The target is a DUF4351 domain-containing protein from Pseudomonadota, possibly just one domain of it. The binding site lies on its helices, where leucines mix with charged side chains, and the binder is a nanobody of 112 residues.

Target sequence: QGIQQGIQQGIQQGIQQGRVEGRHEGEALLLARLLARRFGPLPDWVDQRLAQASDDELNSWGEAMLSAPTLAAVFSERQH

Starting nanobody: EVQLVESGGGLVQAGGSLRLSCVASGITIENDILAWYRQPPGNERDWVATIFEEFALYADSVKGRFTVSRDNAKNTLYLQMNSLEPEDTATYYCWDLDNQIWGQGTLVTVSS

Computed backbone of the complex, before any changes:
Amino acid sequence: QGIQQGIQQGIQQGIQQGRVEGRHEGEALLLARLLARRFGPLPDWVDQRLAQASDDELNSWGEAMLSAPTLAAVFSERQH
Amino acid sequence: EVQLVESGGGLVQAGGSLRLSCVASGITIENDILAWYRQPPGNERDWVATIFEEFALYADSVKGRFTVSRDNAKNTLYLQMNSLEPEDTATYYCWDLDNQIWGQGTLVTVSS
Repeated sequence: QGIQQGIQQGIQQGIQQGRVEGRHEGEALLLARLLARRFGPLPDWVDQRLAQASDDELNSWGEAMLSAPTLAAVFSERQH
Repeated sequence: EVQLVESGGGLVQAGGSLRLSCVASGITIENDILAWYRQPPGNERDWVATIFEEFALYADSVKGRFTVSRDNAKNTLYLQMNSLEPEDTATYYCWDLDNQIWGQGTLVTVSS
């Protein structure tokens, strides 16, 4: 409960304030919203994967999610 | 009828700027995931940028130079392209994920 509320508040603040670290966090939040919009509520492993993502991974997954047939396919090992 | 129509392409010198528009008709794009793609001559269509609400993602090759935006009152998606390079030469397409439709494309040629 508290973790979910803290995550949502941190998300909104990062987007609204444009902090120094906000660019990377903003991209991860957008990707999470895109994934949830397309595939429904996200399992916890997605949040963990996004939290540890590099910029290159976020970009690659942002492209893949537009056409991937499933949530798991977005995160395939050979994604470029 | 439902369609997306891109415009604003043309010939521009390297270092220049262009603003592309994608006007939607027959649908409302306000709550949709929208994207720009481009197809360089003789190559496959490449992702450029995605926008949902006020949030955007960009391909690494265009970050810092291109800005995607929308005007919901005009039902229009935009791509502001700055610091254009010859490698940006392509036909640019807008795409609506939620409705699964593509525009017809607008050609951008960047000369050196």

Nothing here is measured: every structure and every outcome is a computed prediction. Numbering runs sequentially along each chain, with no antibody scheme. Swaps are always in the nanobody, and each candidate is built on and compared with the best design so far.

Problem: The first candidate has glycine in place of Glu54 and methionine in place of Phe55, both in CDR2. Glu54 has no steady contact, while Phe55 rests on target Leu30. True or false: the candidate is predicted to bind less tightly than the starting design.

Solution: False; predicted binding is tighter, and both swaps stay. Met55 keeps the Leu30 contact and Gly54 makes none, while the binder's Leu57 shifts from target Leu30 to Gly62. A more pliable loop may settle better against the helix, though either swap could be responsible.

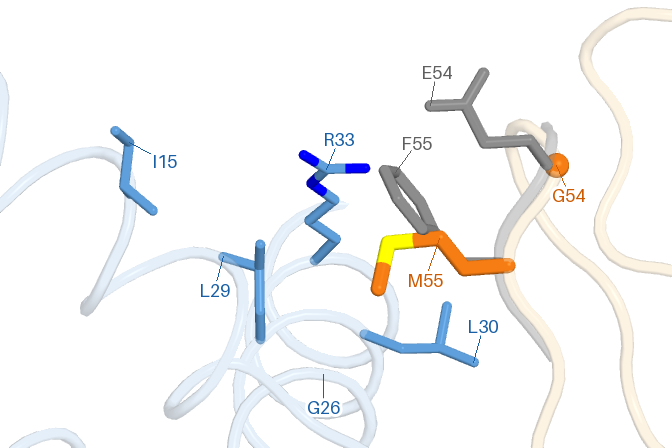
Methionine in place of Phe55 and glycine in place of Glu54 near target Leu29, Leu30 and Arg33, with old side chains gray, new ones orange and target residues blue. Each close-up shows one of several predicted models, with close polar atoms joined by dashes; only those that persist from model to model count as bonds in the text.

Problem: Also in CDR2, take methionine in place of Leu57, which touches target Glu27 and Gly62, and threonine in place of Tyr58, which grazes target Asn59. Would predicted binding change?

Solution: Yes, it strengthens, and both swaps carry forward. Met57 adds target Leu30 to its contacts, while Thr58 only brushes Glu27 and Asn59. The binder's Asp60 and Lys63 also settle against target Asn59 and Arg23, respectively. Methionine's long, unbranched chain plausibly spans this patch better than leucine.

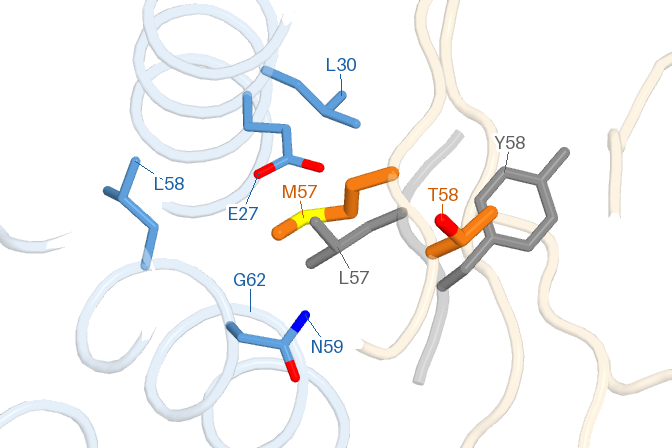
Methionine in place of Leu57 and threonine in place of Tyr58, with target Glu27, Leu30, Asn59 and Gly62.

Problem: Consider tyrosine in place of Ile33, a CDR1 residue lying against target Leu34 and Arg37, and aspartate in place of Glu53, CDR2's salt-bridge partner for target Arg33. Is the predicted effect beneficial, detrimental or neutral?

Solution: Strongly detrimental. No reliable bound arrangement emerges, leaving no contacts to inspect. Tyrosine may be too bulky, or aspartate too short to reach the arginine.

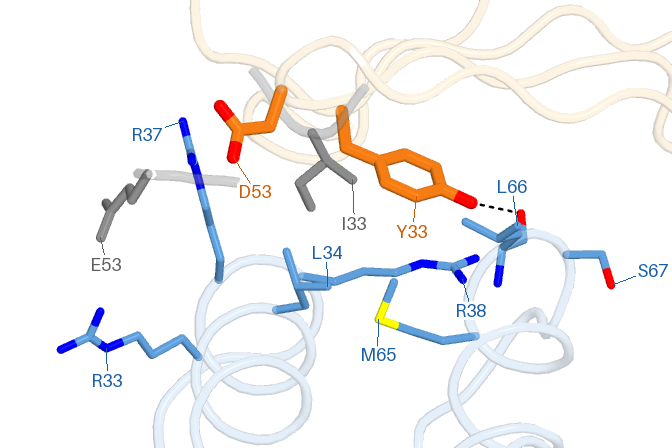
Tyrosine in place of Ile33 and aspartate in place of Glu53, with target Arg33, Leu34 and Arg37.

Problem: This candidate has glutamine in place of CDR1's Asn31, which makes a backbone hydrogen bond with target Arg37, and lysine in place of Glu53, the partner of target Arg33. True or false: modelled binding is weaker.

Solution: True, by a wide margin. Gln31 preserves the hydrogen bond, but Lys53 finds no steady partner, and the binder's Thr50 loses target Leu34. The likelier culprit is the charge reversal, which removes a salt bridge.

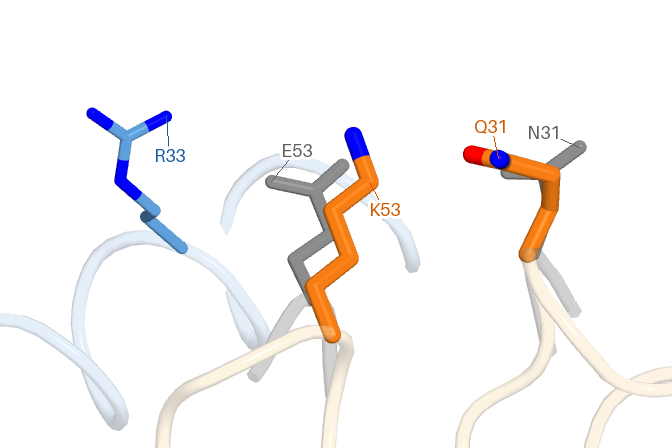
Glutamine in place of Asn31 and lysine in place of Glu53, with target Arg33.

Problem: In CDR3, Leu97 sits against target Arg38 and Leu66, and Asp98 forms a salt bridge with target Arg37. Would isoleucine in place of Leu97 and arginine in place of Asp98 alter predicted binding?

Solution: Yes, it becomes much weaker. Ile97 keeps both contacts, but Arg98 brings a positive charge close to target Arg37. Repulsion is a reasonable explanation, though isoleucine's different branching may also cost something.

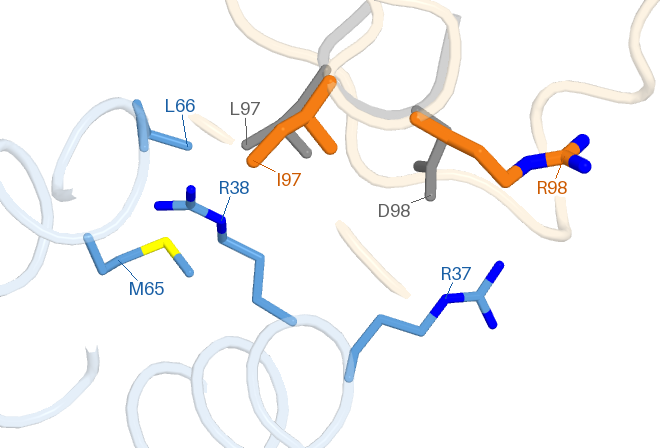
Isoleucine in place of Leu97 and arginine in place of Asp98, with target Arg37, Arg38 and Leu66.

Problem: CDR2's Phe52 touches target Leu30, Arg33, Leu34 and Arg37, while Leu97 touches target Arg38 and Leu66. Which label fits the prediction for tryptophan in place of both: beneficial, detrimental or neutral?

Solution: Detrimental, heavily so. Trp52 retains only Leu30 and Arg33. Trp97 reaches target Leu34, Arg37, Arg38 and Met65 but loses Leu66. The binder's Trp47 loses Leu66 too, and its Thr50 loses Leu34. The bigger rings seem to push their neighbors off the target.

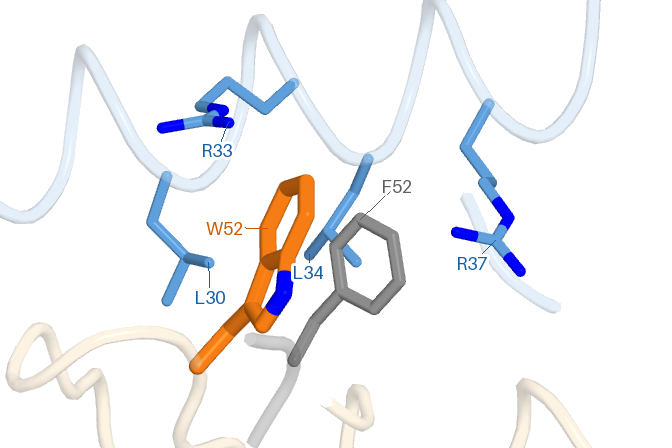
Tryptophan in place of Phe52, with target Leu30, Arg33, Leu34 and Arg37.

Problem: Take serine in place of CDR2's Thr50, which rests on target Leu34, and valine in place of Leu97, beside target Arg38 and Leu66. True or false: the computed binding is less tight.

Solution: True, and far less. Ser50 leaves Leu34 and merely skims Leu66, while Val97 holds Leu66 but loses Arg38. The binder's Asp32 gains a salt bridge with target Arg37, apparently too little to offset the packing lost with shorter side chains.

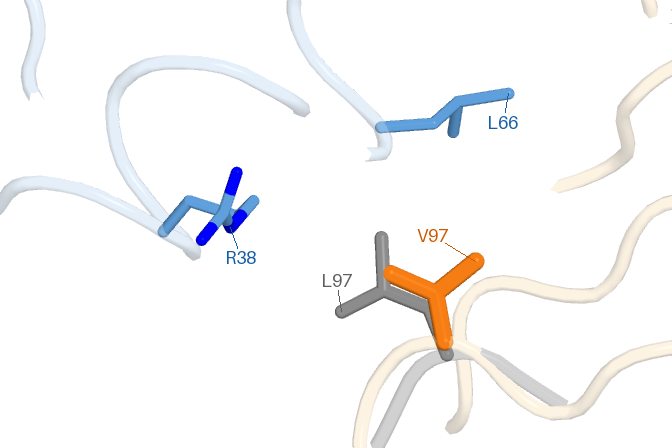
Valine in place of Leu97, with target Arg38 and Leu66.

Problem: Asn31 has its backbone hydrogen bond with target Arg37, and Thr50 its contact with target Leu34. Would serine in place of Asn31 and aspartate in place of Thr50 make a difference to expected binding?

Solution: Yes, it weakens sharply, and the complex cannot be modelled with confidence. Aspartate is the natural suspect, since burying a charge against leucine is costly.

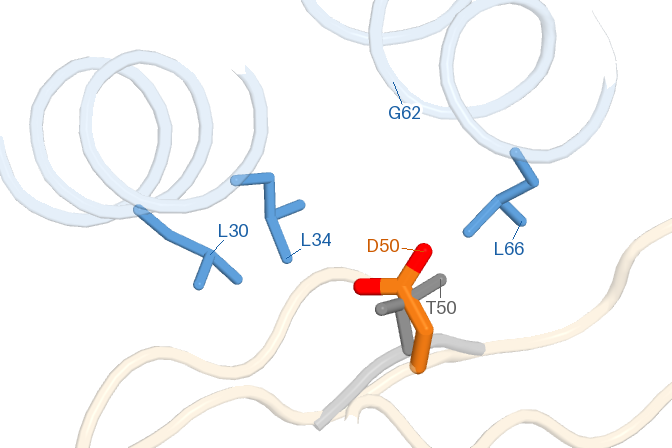
Aspartate in place of Thr50, overlaid on the earlier design's pose, with target Leu30, Leu34 and Leu66.

Problem: Met55 now covers target Leu29, Leu30 and Arg33, and Met57 covers target Glu27, Leu30 and Gly62. With leucine in place of Met55 and alanine in place of Met57, is the prediction beneficial, detrimental or neutral?

Solution: Severely detrimental, with no dependable docking. Alanine probably leaves a gap where methionine or leucine lay against the target. The share due to Leu55 is unknown.

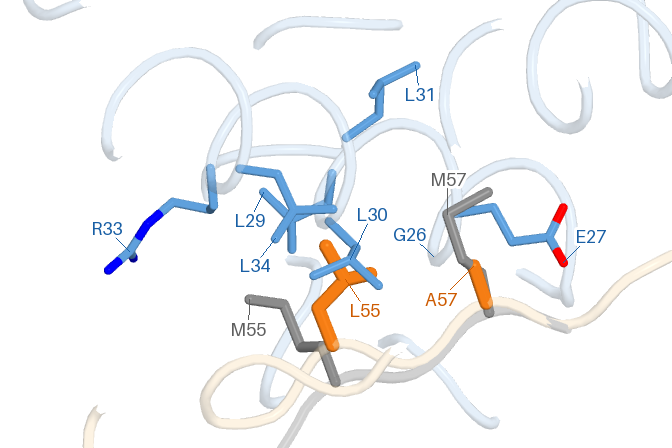
Leucine in place of Met55 and alanine in place of Met57, overlaid on the earlier pose, with target Glu27, Leu29, Leu30 and Arg33.

Problem: Here aspartate in place of Thr50, the neighbor of target Leu34, comes with serine in place of CDR2's Ala59, which lightly touches target Asn59. True or false: predicted affinity falls.

Solution: True, steeply, and again no trustworthy complex forms. Seeing this with two different companion swaps strengthens the inference that position 50 cannot accommodate a negative charge.

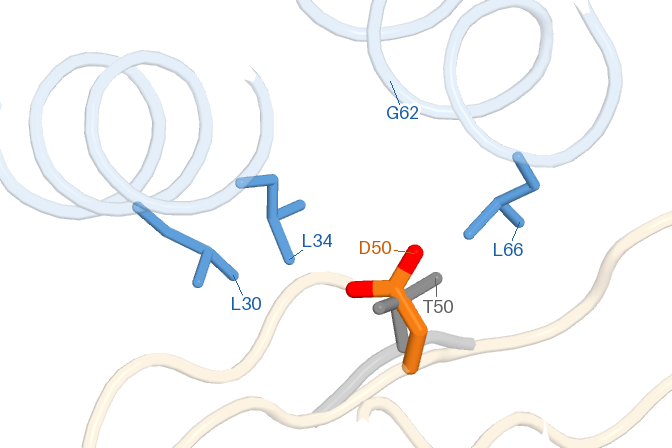
Aspartate in place of Thr50, superimposed on the earlier pose, with target Leu30, Leu34, Gly62 and Leu66.

Problem: CDR2's Ala56 just brushes target Glu27 and Leu30, and Asp98 pairs with target Arg37. Would glycine in place of Ala56 and asparagine in place of Asp98 shift modelled binding?

Solution: Yes, it becomes stronger, and this is the new best design so far. Gly56 grazes Leu30 and Asn98 grazes Arg37. The binder's Asp32 takes over the salt bridge with Arg37, while its Phe52 loses Leu30. That handover may explain why Asp98 is dispensable, but the contacts do not clearly explain the gain.

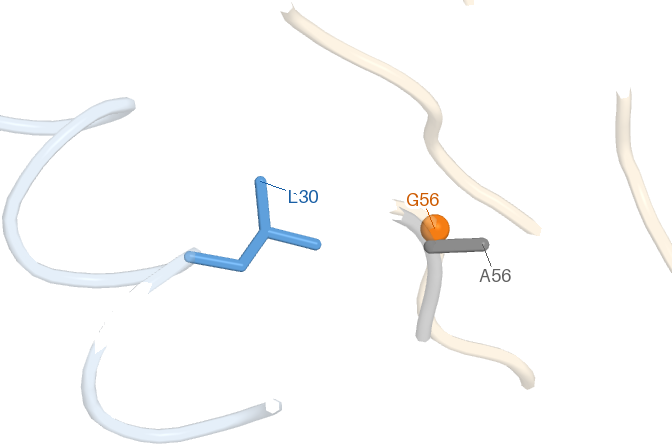
Glycine in place of Ala56, with target Leu30.

Problem: Consider threonine in place of Met57, which spans target Glu27, Leu30 and Gly62, and valine in place of CDR3's Trp95, which leans on target Leu66. Is the computed effect beneficial, detrimental or neutral?

Solution: Very detrimental, and the binder's placement becomes uncertain. Both replacements are short and branch near the backbone, so they probably cannot reach the surfaces their predecessors cover.

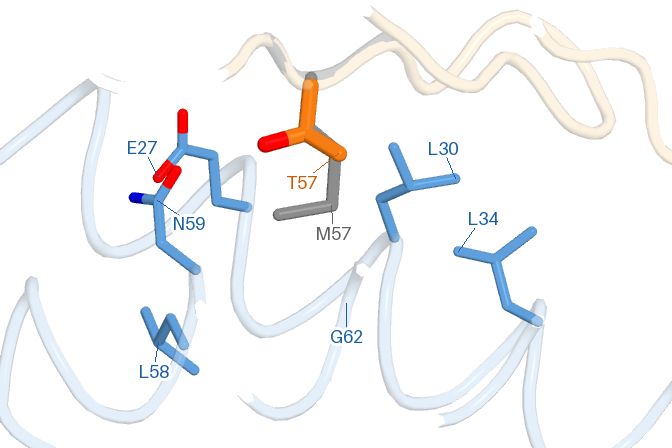
Threonine in place of Met57, overlaid on the earlier pose, with target Glu27, Leu30 and Gly62.

Problem: This candidate has glycine in place of CDR1's Ala35, which skims target Leu66, and tyrosine in place of Trp95, which presses against it. True or false: it is expected to bind less tightly.

Solution: True, much less. Neither new residue keeps a steady contact, and the binder's Asn31 and Asp32 both lose their bonds with target Arg37. Thinner packing around Leu66 may loosen CDR1 as well.

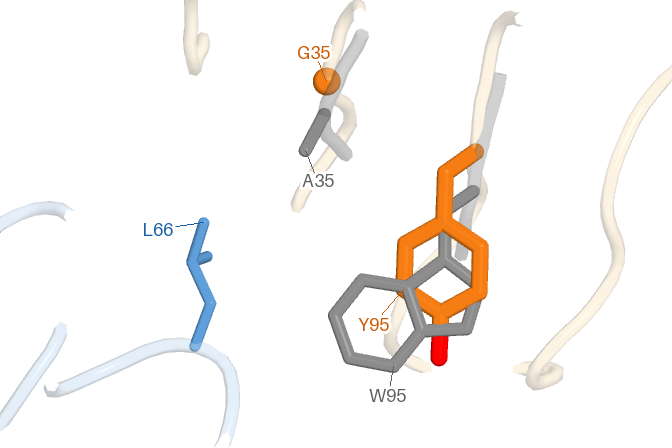
Tyrosine in place of Trp95 and glycine in place of Ala35, with target Leu66.

Problem: CDR1's Asp32 forms a salt bridge with target Arg37, which Asn98 touches only faintly. Would glutamate in place of Asp32 and leucine in place of Asn98 change predicted binding?

Solution: No, essentially not, and the swaps are set aside. Glu32 has no steady contact, Leu98 only grazes Arg37, and the binder's Asn31 loses its hydrogen bond. These polar links may be worth little, or leucine may compensate in a way the contacts do not show.

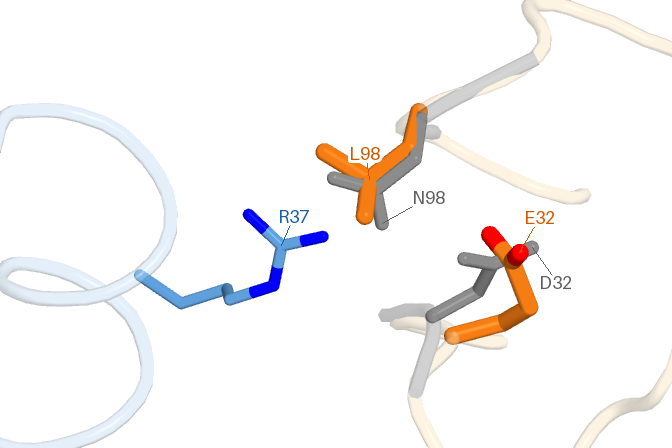
Leucine in place of Asn98 and glutamate in place of Asp32, with target Arg37.

Problem: Take valine in place of Ile33, against target Leu34 and Arg37, and phenylalanine in place of Met57, against target Glu27, Leu30 and Gly62. Choose a label for the prediction: beneficial, detrimental or neutral.

Solution: Strongly detrimental, with no convincing bound structure. Both positions stay hydrophobic, so shape is the likely issue: valine may underfill its spot, or the rigid ring may not fit where methionine bends.

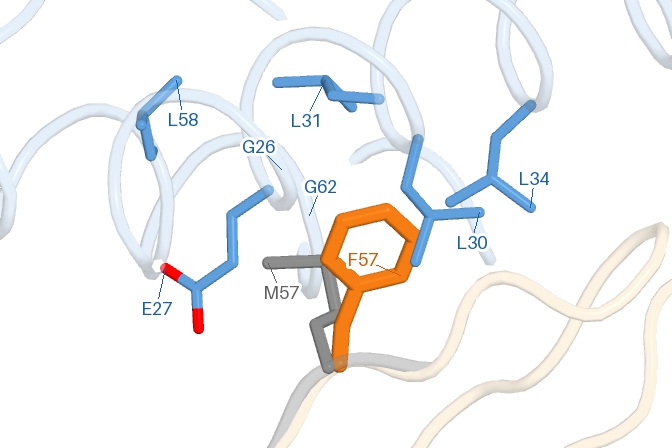
Phenylalanine in place of Met57, superimposed on the earlier pose, with target Glu27, Leu30 and Gly62.

Problem: Thr50 contacts target Leu34, and Leu97 contacts target Arg38 and Leu66. True or false: tyrosine in place of Thr50 and proline in place of Leu97 weaken modelled binding.

Solution: True, greatly. Tyr50 meets target Leu30, Leu34, Gly62 and Leu66 and hydrogen bonds to Gly62's backbone, and the binder's Phe52 regains Leu30. Yet Pro97 scarcely reaches Leu66, and the binder's Ile33 loses target Arg37. Proline may distort CDR3, or tyrosine may crowd the interface despite its new contacts.

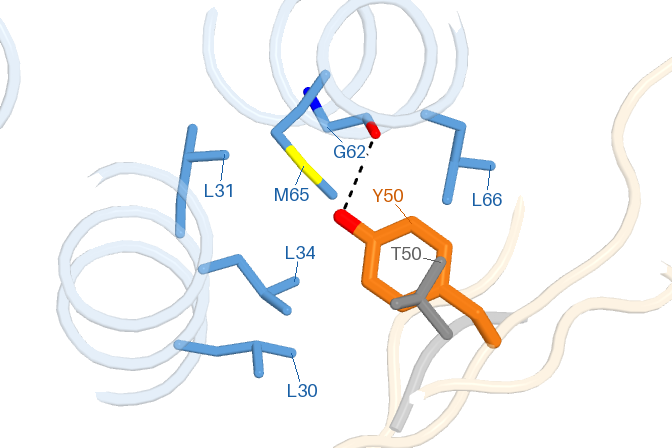
Tyrosine in place of Thr50, with target Leu30, Leu34, Gly62 and Leu66.

Problem: Ala35 lightly touches target Leu66, while Leu97 lies against it and target Arg38. Would tyrosine in place of Ala35 and threonine in place of Leu97 affect expected binding?

Solution: Yes, it drops a long way, and no reliable complex appears. Tyrosine may not fit in alanine's space, and threonine offers less hydrophobic surface than leucine.

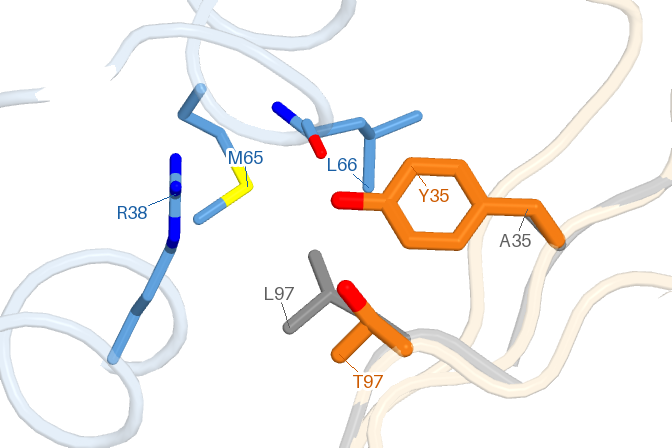
Threonine in place of Leu97 and tyrosine in place of Ala35, overlaid on the earlier pose, with target Arg38, Met65 and Leu66.

Problem: Phe52 lies on target Arg33, Leu34 and Arg37, and Glu53 pairs with that same Arg33. With tryptophan in place of Phe52 and proline in place of Glu53, is the predicted effect beneficial, detrimental or neutral?

Solution: Deeply detrimental, with the docking left unresolved. Proline cannot form the salt bridge and constrains the loop, while tryptophan may again be too large.

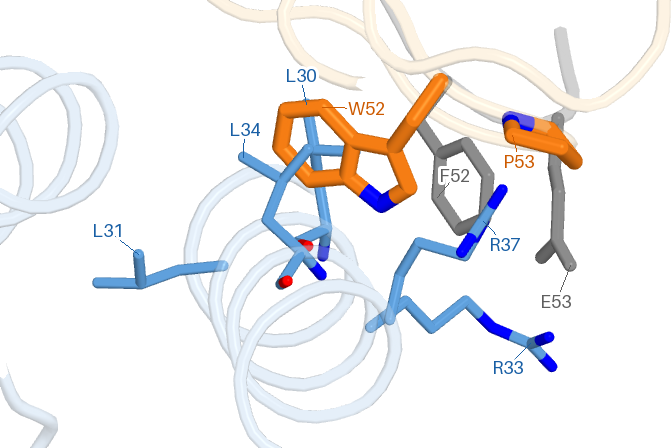
Tryptophan in place of Phe52 and proline in place of Glu53, superimposed on the earlier pose, with target Leu30, Arg33, Leu34 and Arg37.

The best design overall carries Gly54, Met55, Gly56, Met57 and Thr58 in CDR2 and Asn98 in CDR3. It is predicted to bind far better than the starting nanobody, with a confidently modelled interface.

Final nanobody: EVQLVESGGGLVQAGGSLRLSCVASGITIENDILAWYRQPPGNERDWVATIFEGMGMTADSVKGRFTVSRDNAKNTLYLQMNSLEPEDTATYYCWDLNNQIWGQGTLVTVSS

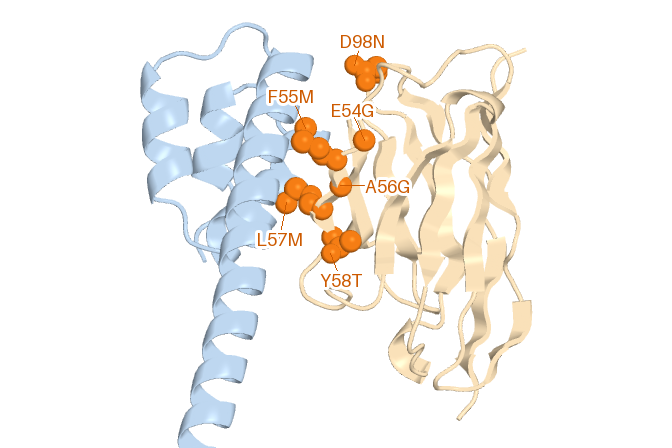
The whole final complex, with the target pale blue, the binder pale orange and side chains that differ from the start as orange spheres.

What does this target want? Since swaps come in pairs, single-position preferences are inferences, but the predictions favor closely fitted cover for its leucines. That means flexible methionines at binder positions 55 and 57 over target Leu30, with glycines beside them. It also means Ile33, Thr50 and Phe52 against target Leu34, and Trp95 and Leu97, with framework Tyr37 and Trp47, around target Leu66.

Among charged contacts, the predictions favor keeping the binder's Glu53 opposite target Arg33. Framework Lys63 pairs with target Glu27, though it goes untested. The bonds from the binder's Asn31 and Asp32 to target Arg37 look more negotiable, and position 98 accepts an uncharged residue.

The predictions disfavor positive charges facing the target's arginines, aspartate at binder position 50, prolines at 53 or 97, and either shrinking or enlarging the side chains that already fit against Leu34 and Leu66.